Engineer: The target is an Ochrophyta protein containing the N-terminal domain of the ATP synthase F1 delta/epsilon subunit. Its site spans strands, loops and a helix.

Target sequence: MLSRSSTVAKTLLSRTRGVAARSFSSEATEAATSVSLNFSVPYESIYEGASVESVIIPGTEGEYGVTANHVPYVAQMKPGILTVQFDATESEQYFVAGGYAVTHANSVTDVVCVEAVKVDDLDASAVSANYEAAKSAAASAASGSQEEAEAQIDMEVNKTMGAALGLTLG

Starting minibinder, 82 residues: SREKRIEFFEKLEEAIKKAKDAEEFIESLEEIFEEYEKDFPFAKRYLEIFKLKYGLSEDEDGLEELFSDQAYSLNVALAIAQ

Predicted structure:
């Protein structure tokens, strides 16, 4: 008895008096229902205040998802796949070179990347060819050389891009 | 502006290789971002968040890891741009 009355009274009475100006049901809409996403690289703002259901972030401490009302958090991203889920049926994947993601208390998330490429813009044949070229370059480079390190980065980048495209490289 | 992106990232890579600490790196980034502001108007967003993350890292091991991760990210960006 009291639990149902308490719930209804809590909804109607615990609301601020400003709720009366908008209708009493506005208390149910005060919590955010989506993430407001800002996503940029140095030369382009990819999203500016876009309303999205979630963002999956490739953090250095592990992959994590941001939804509405996520607690404030600052993460460094490692190179990997960032996923923007606009709704249950629409999403977009980006390969990001690393960067930072900041989630604010007001359901705003800022993502800044050094570089980002939409996965749908990748050419699977080019990714596969670049992987094989990097593998050959790594094999030809002196052990511990700068050339070996650069080739290994190229291998890892194209392997990650390929996995997002459904390829199995290496 | 593929050439401009490569030029910009190479300057960033040089800055991280030369920097002895985060303060020197931040000063270098500020100079570079001012020079390239017309081509890269959103670079300051990155710098502001880097400063925030740097300010939250208080020990030398955390700062060194931050620099190492930053250098790797720049090398990945160069690989993508090329």
């Amino acid at each position: 008895m009291l639990s149902r009355s308490s719930t209804v009274a809590k909804t109607l009475l615990s609301r601020t008096r400003g709720v009366a100006a908008r209708s009493f049901s506005s208390e149910a809409t005060e919590a955010a229902t989506s993430v407001s996403l800002n996503f940029s690289v140095p030369y382009e703002s990819i999203y500016e205040g876009a309303s999205v259901e979630s963002v999956i972030i490739p953090g250095t401490e592990g992959e994590y998802g941001v939804t509405a009302n996520h607690v404030p958090y600052v993460a460094q991203m490692k190179p990997g796949i960032l996923t923007v889920q606009f709704d249950a049926t629409e999403s977009e994947q980006y390969f990001v070179a690393g960067g930072y993601a900041v989630t604010h208390a007001n359901s705003v998330t800022d993502v800044v990347c050094v570089e980002a490429v939409k996965v749908d813009d990748l050419d699977a044949s080019a990714v596969s060819a670049n992987y094989e070229a990097a593998k050959s370059a790594a094999a030809s480079a002196a052990s511990g050389s700068q050339e070996e390190a650069e080739a290994q980065i190229d291998m890892e980048v194209n392997k990650t891009m390929g996995a997002a495209l459904g390829l199995t490289l290496g | 502006s593929r050439e401009k992106r490569i030029e910009f990232f190479e300057k960033l890579e040089e800055a991280i290789k030369k920097a002895k600490d985060a303060e020197e790196f931040i000063e270098s980034l500020e100079e570079i971002f001012e020079e390239y502001e017309k081509d890269f108007p959103f670079a300051k967003r990155y710098l502001e968040i880097f400063k925030l993350k740097y300010g939250l890292s208080e020990d030398e091991d955390g700062l060194e890891e931050l620099f190492s991760d930053q250098a790797y990210s720049l090398n990945v960006a160069l690989a993508i741009a090329q």

Analyst: The structures are modeled, and every effect on binding is a prediction drawn from them, not a measurement. Each round is compared with the reference, the best design so far, and its replacements carry forward only if the design improves.

Engineer: What happens with F40L in a binder loop and Y46L in helix 3?

Analyst: Computed binding goes down sharply, with no reliable pose. F40 rested on target P42 and Y43, and Y46 on target Y100 and V112 through V114. Leucine may cover these surfaces less well than aromatic rings, though either replacement could be responsible.

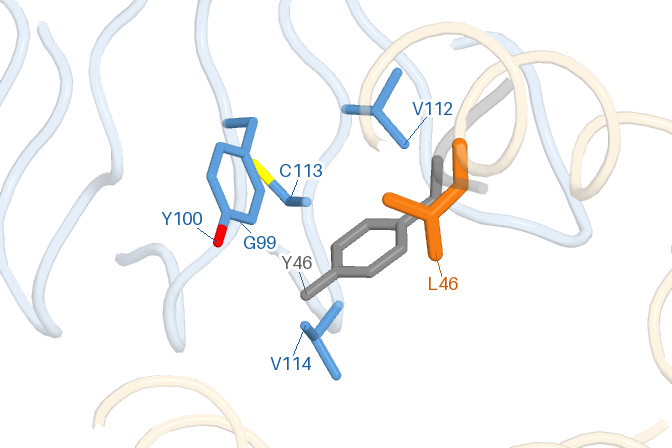
Y46L near target Y100, V112 and V114, with the old side chain gray, the new orange and target residues blue. Only one of the repeated predictions is pictured each time, with dashes for its possible hydrogen bonds; the text counts only contacts that most of the models share.

Engineer: And F9L, F50M, L74R and A79Q?

Analyst: They are predicted to be deleterious. Helix 1's F9 lay against target V114 and E115, whereas L9 only grazes V114, and R74 loses a faint contact there. M50 still meets target Y100 and Q79 hydrogen-bonds to target D154, apparently without compensating.

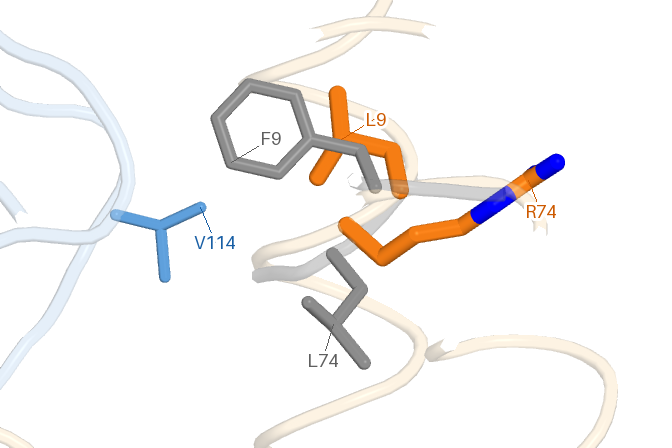
F9L and L74R near target V114, with the old binder overlaid on the new pose.

Engineer: What about S73V and A77V in helix 4?

Analyst: Computed binding falls steeply, and the pose becomes uncertain. S73 hydrogen-bonded to the target's A97 backbone, and A77 sat against target V114. Valine lacks the hydroxyl and may crowd both spots.

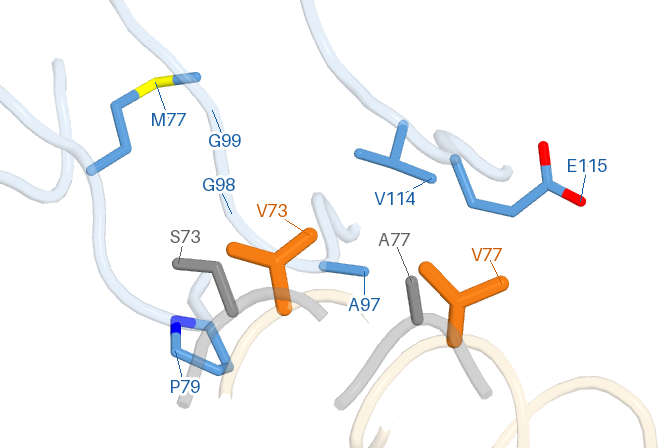
S73V and A77V near target A97 and V114.

Engineer: How do F40M and L66E fare?

Analyst: Computed binding goes up, making this the reference. M40 preserves contact with target P42 and Y43. In helix 4, E66 lies against target Y100 as leucine did, adding a hydrogen bond to it and a backbone hydrogen bond to target Q76. Those bonds may help, but neither replacement is isolated.

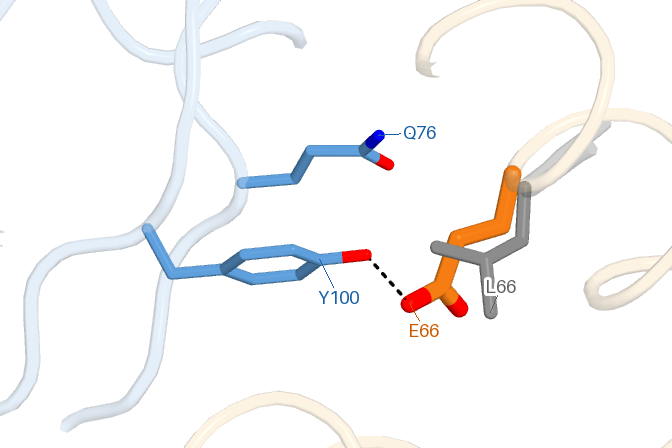
L66E beside target Q76 and Y100.

Engineer: What about F42I with E66L?

Analyst: The pair is predicted to be strongly deleterious. In helix 3, I42 keeps the backbone hydrogen bond to target P42 but trades contact with target Y43 for S40. L66 gives up glutamate's hydrogen bonds. Either loss could matter.

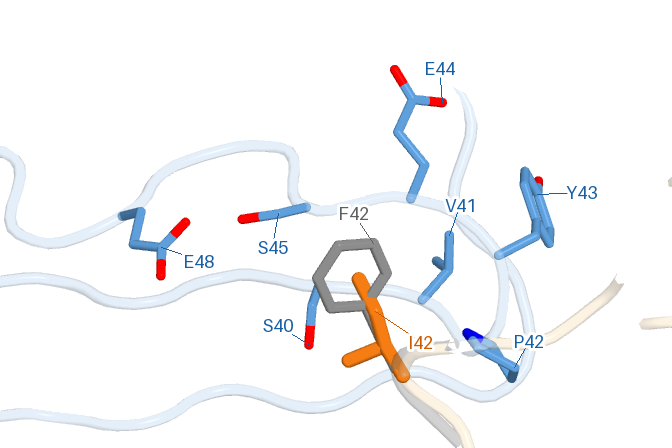
F42I beside target S40, P42 and Y43.

Engineer: And D39N with D69N?

Analyst: They are predicted to be beneficial and join the reference. Position 39, in helix 2, still just brushes target Y43. D69 grazed target T60 and Q76, while N69 settles against Q76 and hydrogen-bonds to it. An amide can both donate and accept hydrogen bonds, which plausibly suits glutamine.

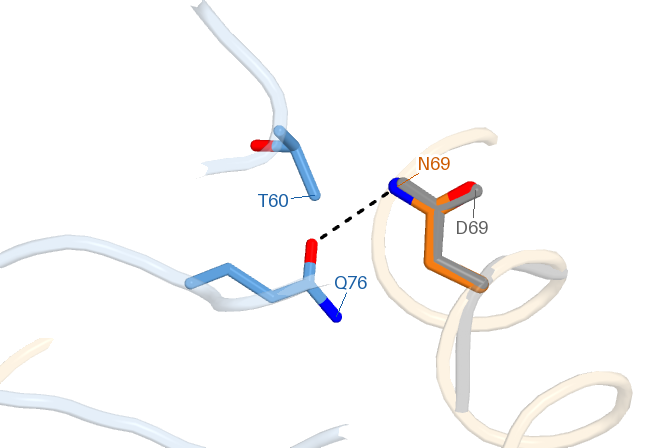
D69N near target T60 and Q76, with the old binder overlaid on the new pose.

Engineer: What does E66L do alongside Y72K?

Analyst: This round is predicted to be neutral, so the reference stays. L66 loses the hydrogen bond to target Y100 but retains the backbone bond to target Q76. K72 leaves target I153 and turns a hydrogen bond with target E156 into a salt bridge. The effects may cancel, or both may be small.

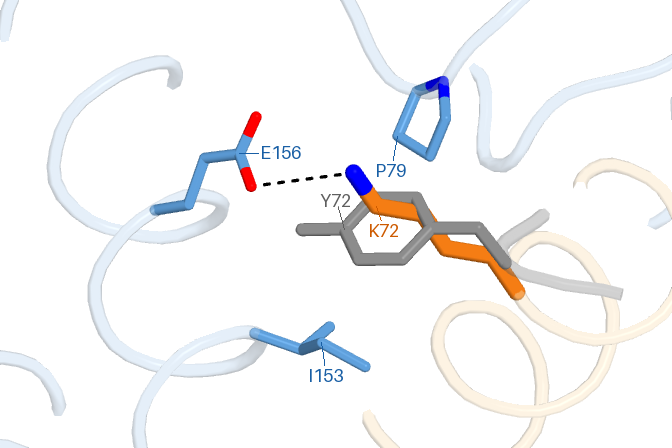
Y72K near target P79, I153 and E156.

Engineer: What about binder replacements E48Y and K51L in helix 3?

Analyst: Computed binding drops sharply, leaving no dependable pose. Neither original residue touched the target consistently, so the contacts don't explain this.

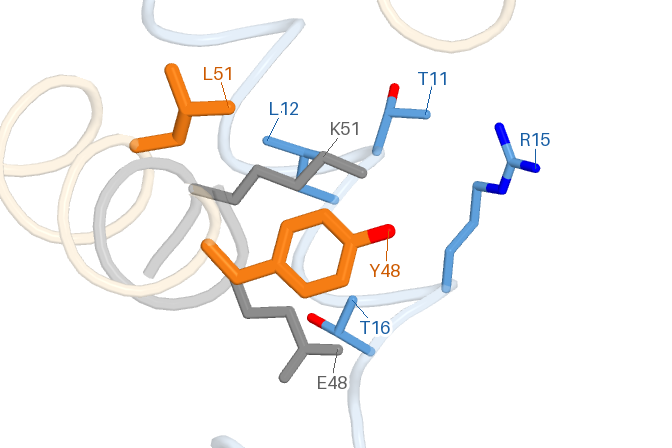
E48Y and K51L with target L12, R15 and T16.

Engineer: And F42G with E48Q?

Analyst: The prediction is strongly deleterious. G42 retains the backbone bond but loses the ring's packing along target P42 through S45. Binder position 48 still lacks a stable contact, so the missing ring, or glycine's flexibility, is the likelier cause.

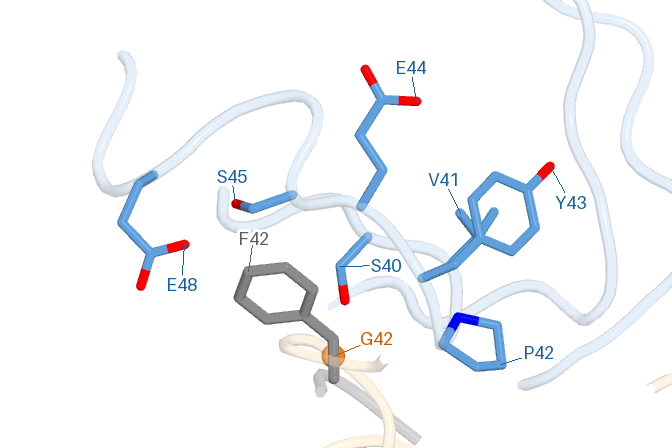
F42G beside target P42 through S45.

Engineer: How about A43P and R45Q?

Analyst: Computed binding goes far down, without a trustworthy pose. A43 touched target P42, and R45 formed a salt bridge with target E48. Glutamine removes the charge, and proline may distort helix 3.

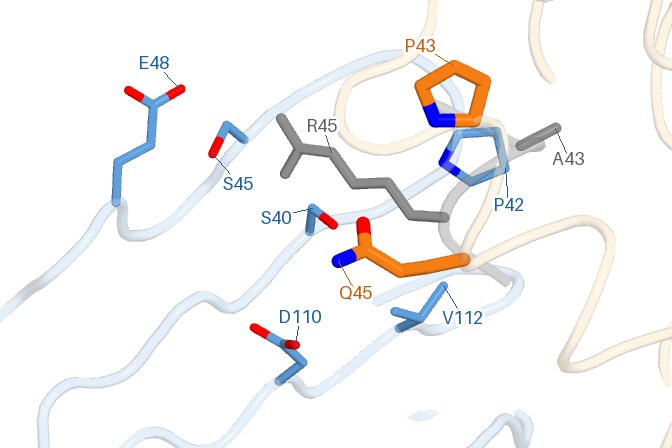
A43P and R45Q near target P42 and E48.

Engineer: What comes of F9Y and L74Q?

Analyst: They are predicted to be strongly deleterious. Y9 keeps target V114 and adds a hydrogen bond to target E115, while Q74 loses a slight V114 contact. The pose shifts, and binder E66 and N69 lose their hydrogen bonds to target Q76, perhaps outweighing the local gain.

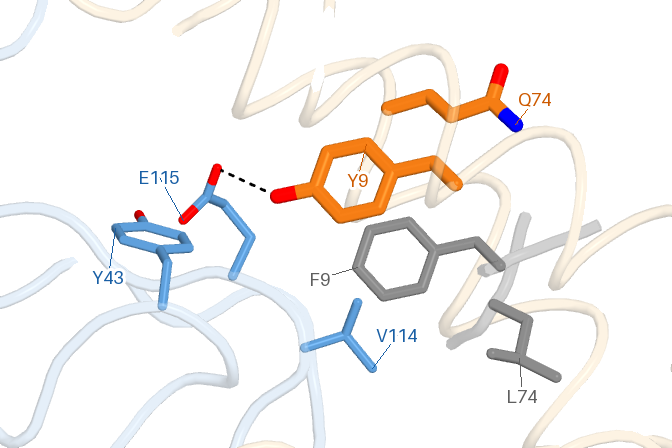
F9Y and L74Q near target V114 and E115.

Engineer: And E10R, R45K, I49A and D59S?

Analyst: Computed binding goes up, and all four enter the reference. K45 exchanges the salt bridge to target E48 for packing against target V112. A49 keeps target Y100 but loses V102 and V112. Positions 10 and 59 have no lasting target contact before or after. The contacts don't readily explain the gain, but that salt bridge appears dispensable.

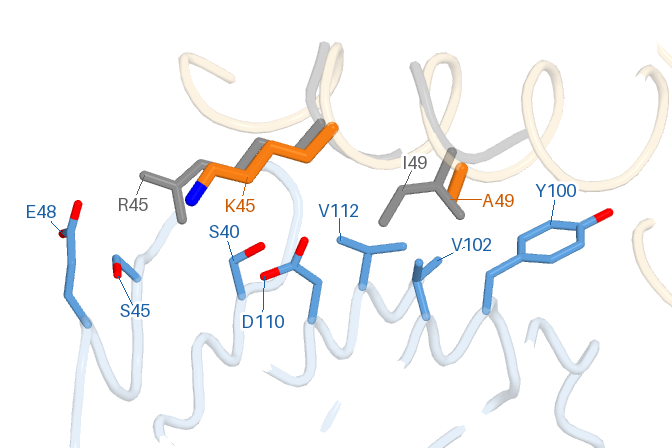
I49A and R45K near target E48, Y100, V102 and V112.

Engineer: What about Y46R, F50I, A79N and I80K?

Analyst: Computed binding falls heavily, and no convincing pose emerges. Y46 and F50 met target Y100, A79 grazed target D154, and I80 nestled among target F95, E115, V117 and M161. Charges at 46 and 80 probably suit these largely nonpolar surroundings poorly.

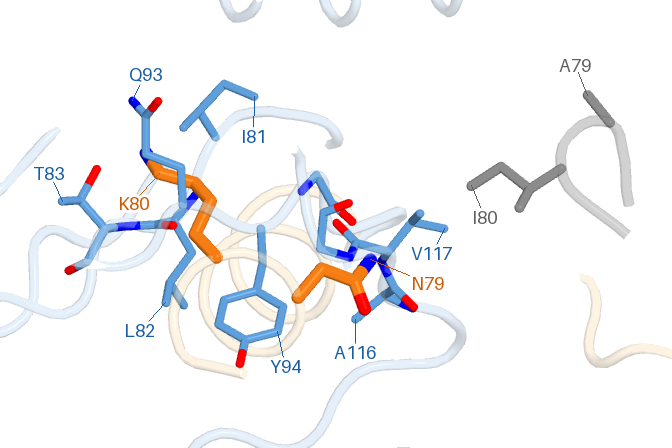
I80K and A79N near target F95 and V117, with the variant overlaid on the earlier pose.

Engineer: How do F42N, A43G, F50A and K53G fare?

Analyst: Together they are predicted to be strongly deleterious. N42 gains hydrogen bonds to target V41, E44 and S45 but loses Y43. A50 still touches target Y100, while G43 only skims target P42, and G53 target V74 and Y100. Thinner packing and a more flexible helix may outweigh the new bonds.

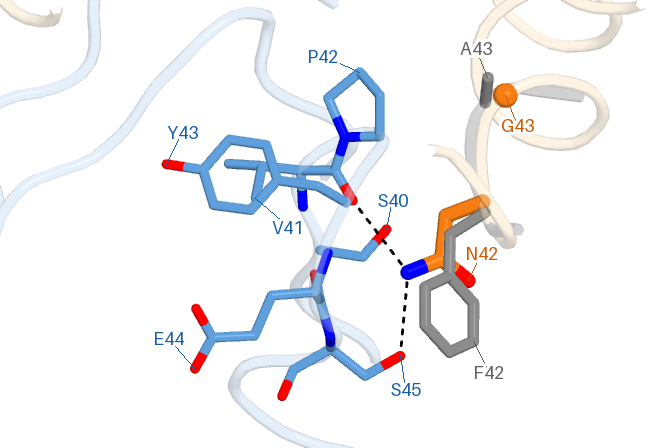
F42N and A43G beside target V41 through S45.

Engineer: And R5D, P41F, E66N and Y72E?

Analyst: Computed binding goes down steeply, with the pose unresolved. R5 bonded to target Y43 and E115, P41 brushed target P42 and Y43, E66 engaged target Q76 and Y100, and Y72 covered target P79 and I153. The new acids might repel target E115 and E156.

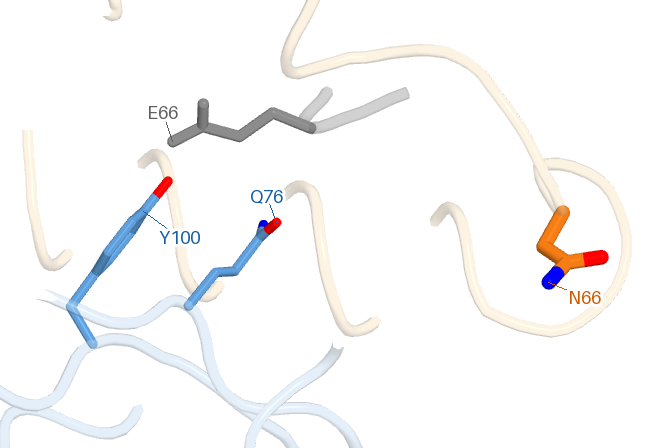
E66N near target Q76 and Y100, with the variant overlaid on the earlier pose.

Engineer: What about F50V with S73N?

Analyst: The pair is predicted to be deleterious. V50 still meets target Y100. N73 hydrogen-bonds to the target backbone at M77 instead of A97, and touches P79, A97 and G98. Binder K45, L74 and I80 lose contacts, suggesting a disturbed fit.

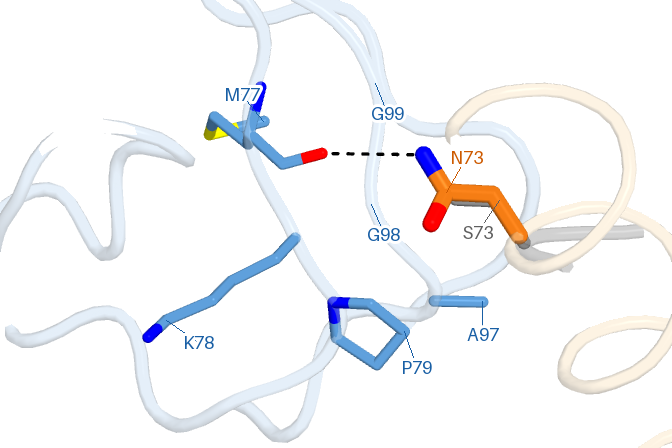
S73N near target M77, P79 and A97, with the old binder overlaid on the new pose.

Engineer: And R5S, F9W, A49I and K53I?

Analyst: Computed binding drops greatly. S5 loses the hydrogen bond to target Y43 and the salt bridge to target E115, and I53 leaves target V74. W9 adds a bond to the target's V114 backbone and I49 regains target V102 and V112, apparently too little to compensate.

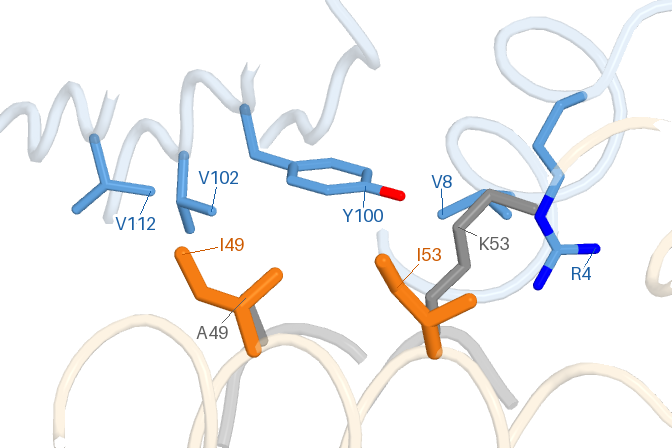
K53I and A49I near target V8, Y100, V102 and V112, with the old binder overlaid on the new pose.

Engineer: Which design comes out best?

Analyst: The one carrying E10R, D39N, F40M, R45K, I49A, D59S, L66E and D69N. Its computed binding is far above the start's, and its interface is confidently modeled.

Final sequence: SREKRIEFFRKLEEAIKKAKDAEEFIESLEEIFEEYEKNMPFAKKYLEAFKLKYGLSESEDGLEEEFSNQAYSLNVALAIAQ

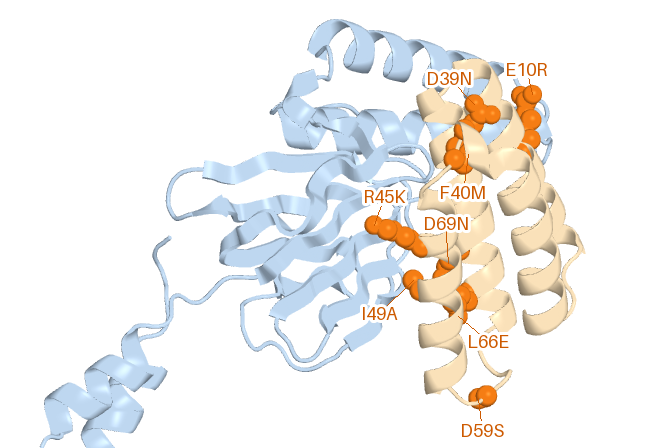
The final complex, with the target pale blue, the binder pale orange and side chains that differ from the start as orange spheres.

Engineer: What does this target want from a binder?

Analyst: Replacements come in groups, so individual preferences are inferences. The predictions favor aromatic rings on the target's strands and loops: binder F42 over target P42 and Y43, Y46 and F50 against target Y100, and F9 against target V114. They also favor keeping nonpolar V76 and I80 near target F95.

For polar contacts, they favor binder R5 reaching target Y43 and E115, small S73 at the target's A97 backbone, and N69 beside target Q76. Position 66 appears more tolerant, and alanine suffices at 49. The predictions disfavor charges at 46 and 80, glycine or proline in helix 3, extra bulk at 73, and new hydrogen bonds gained at the expense of existing contacts.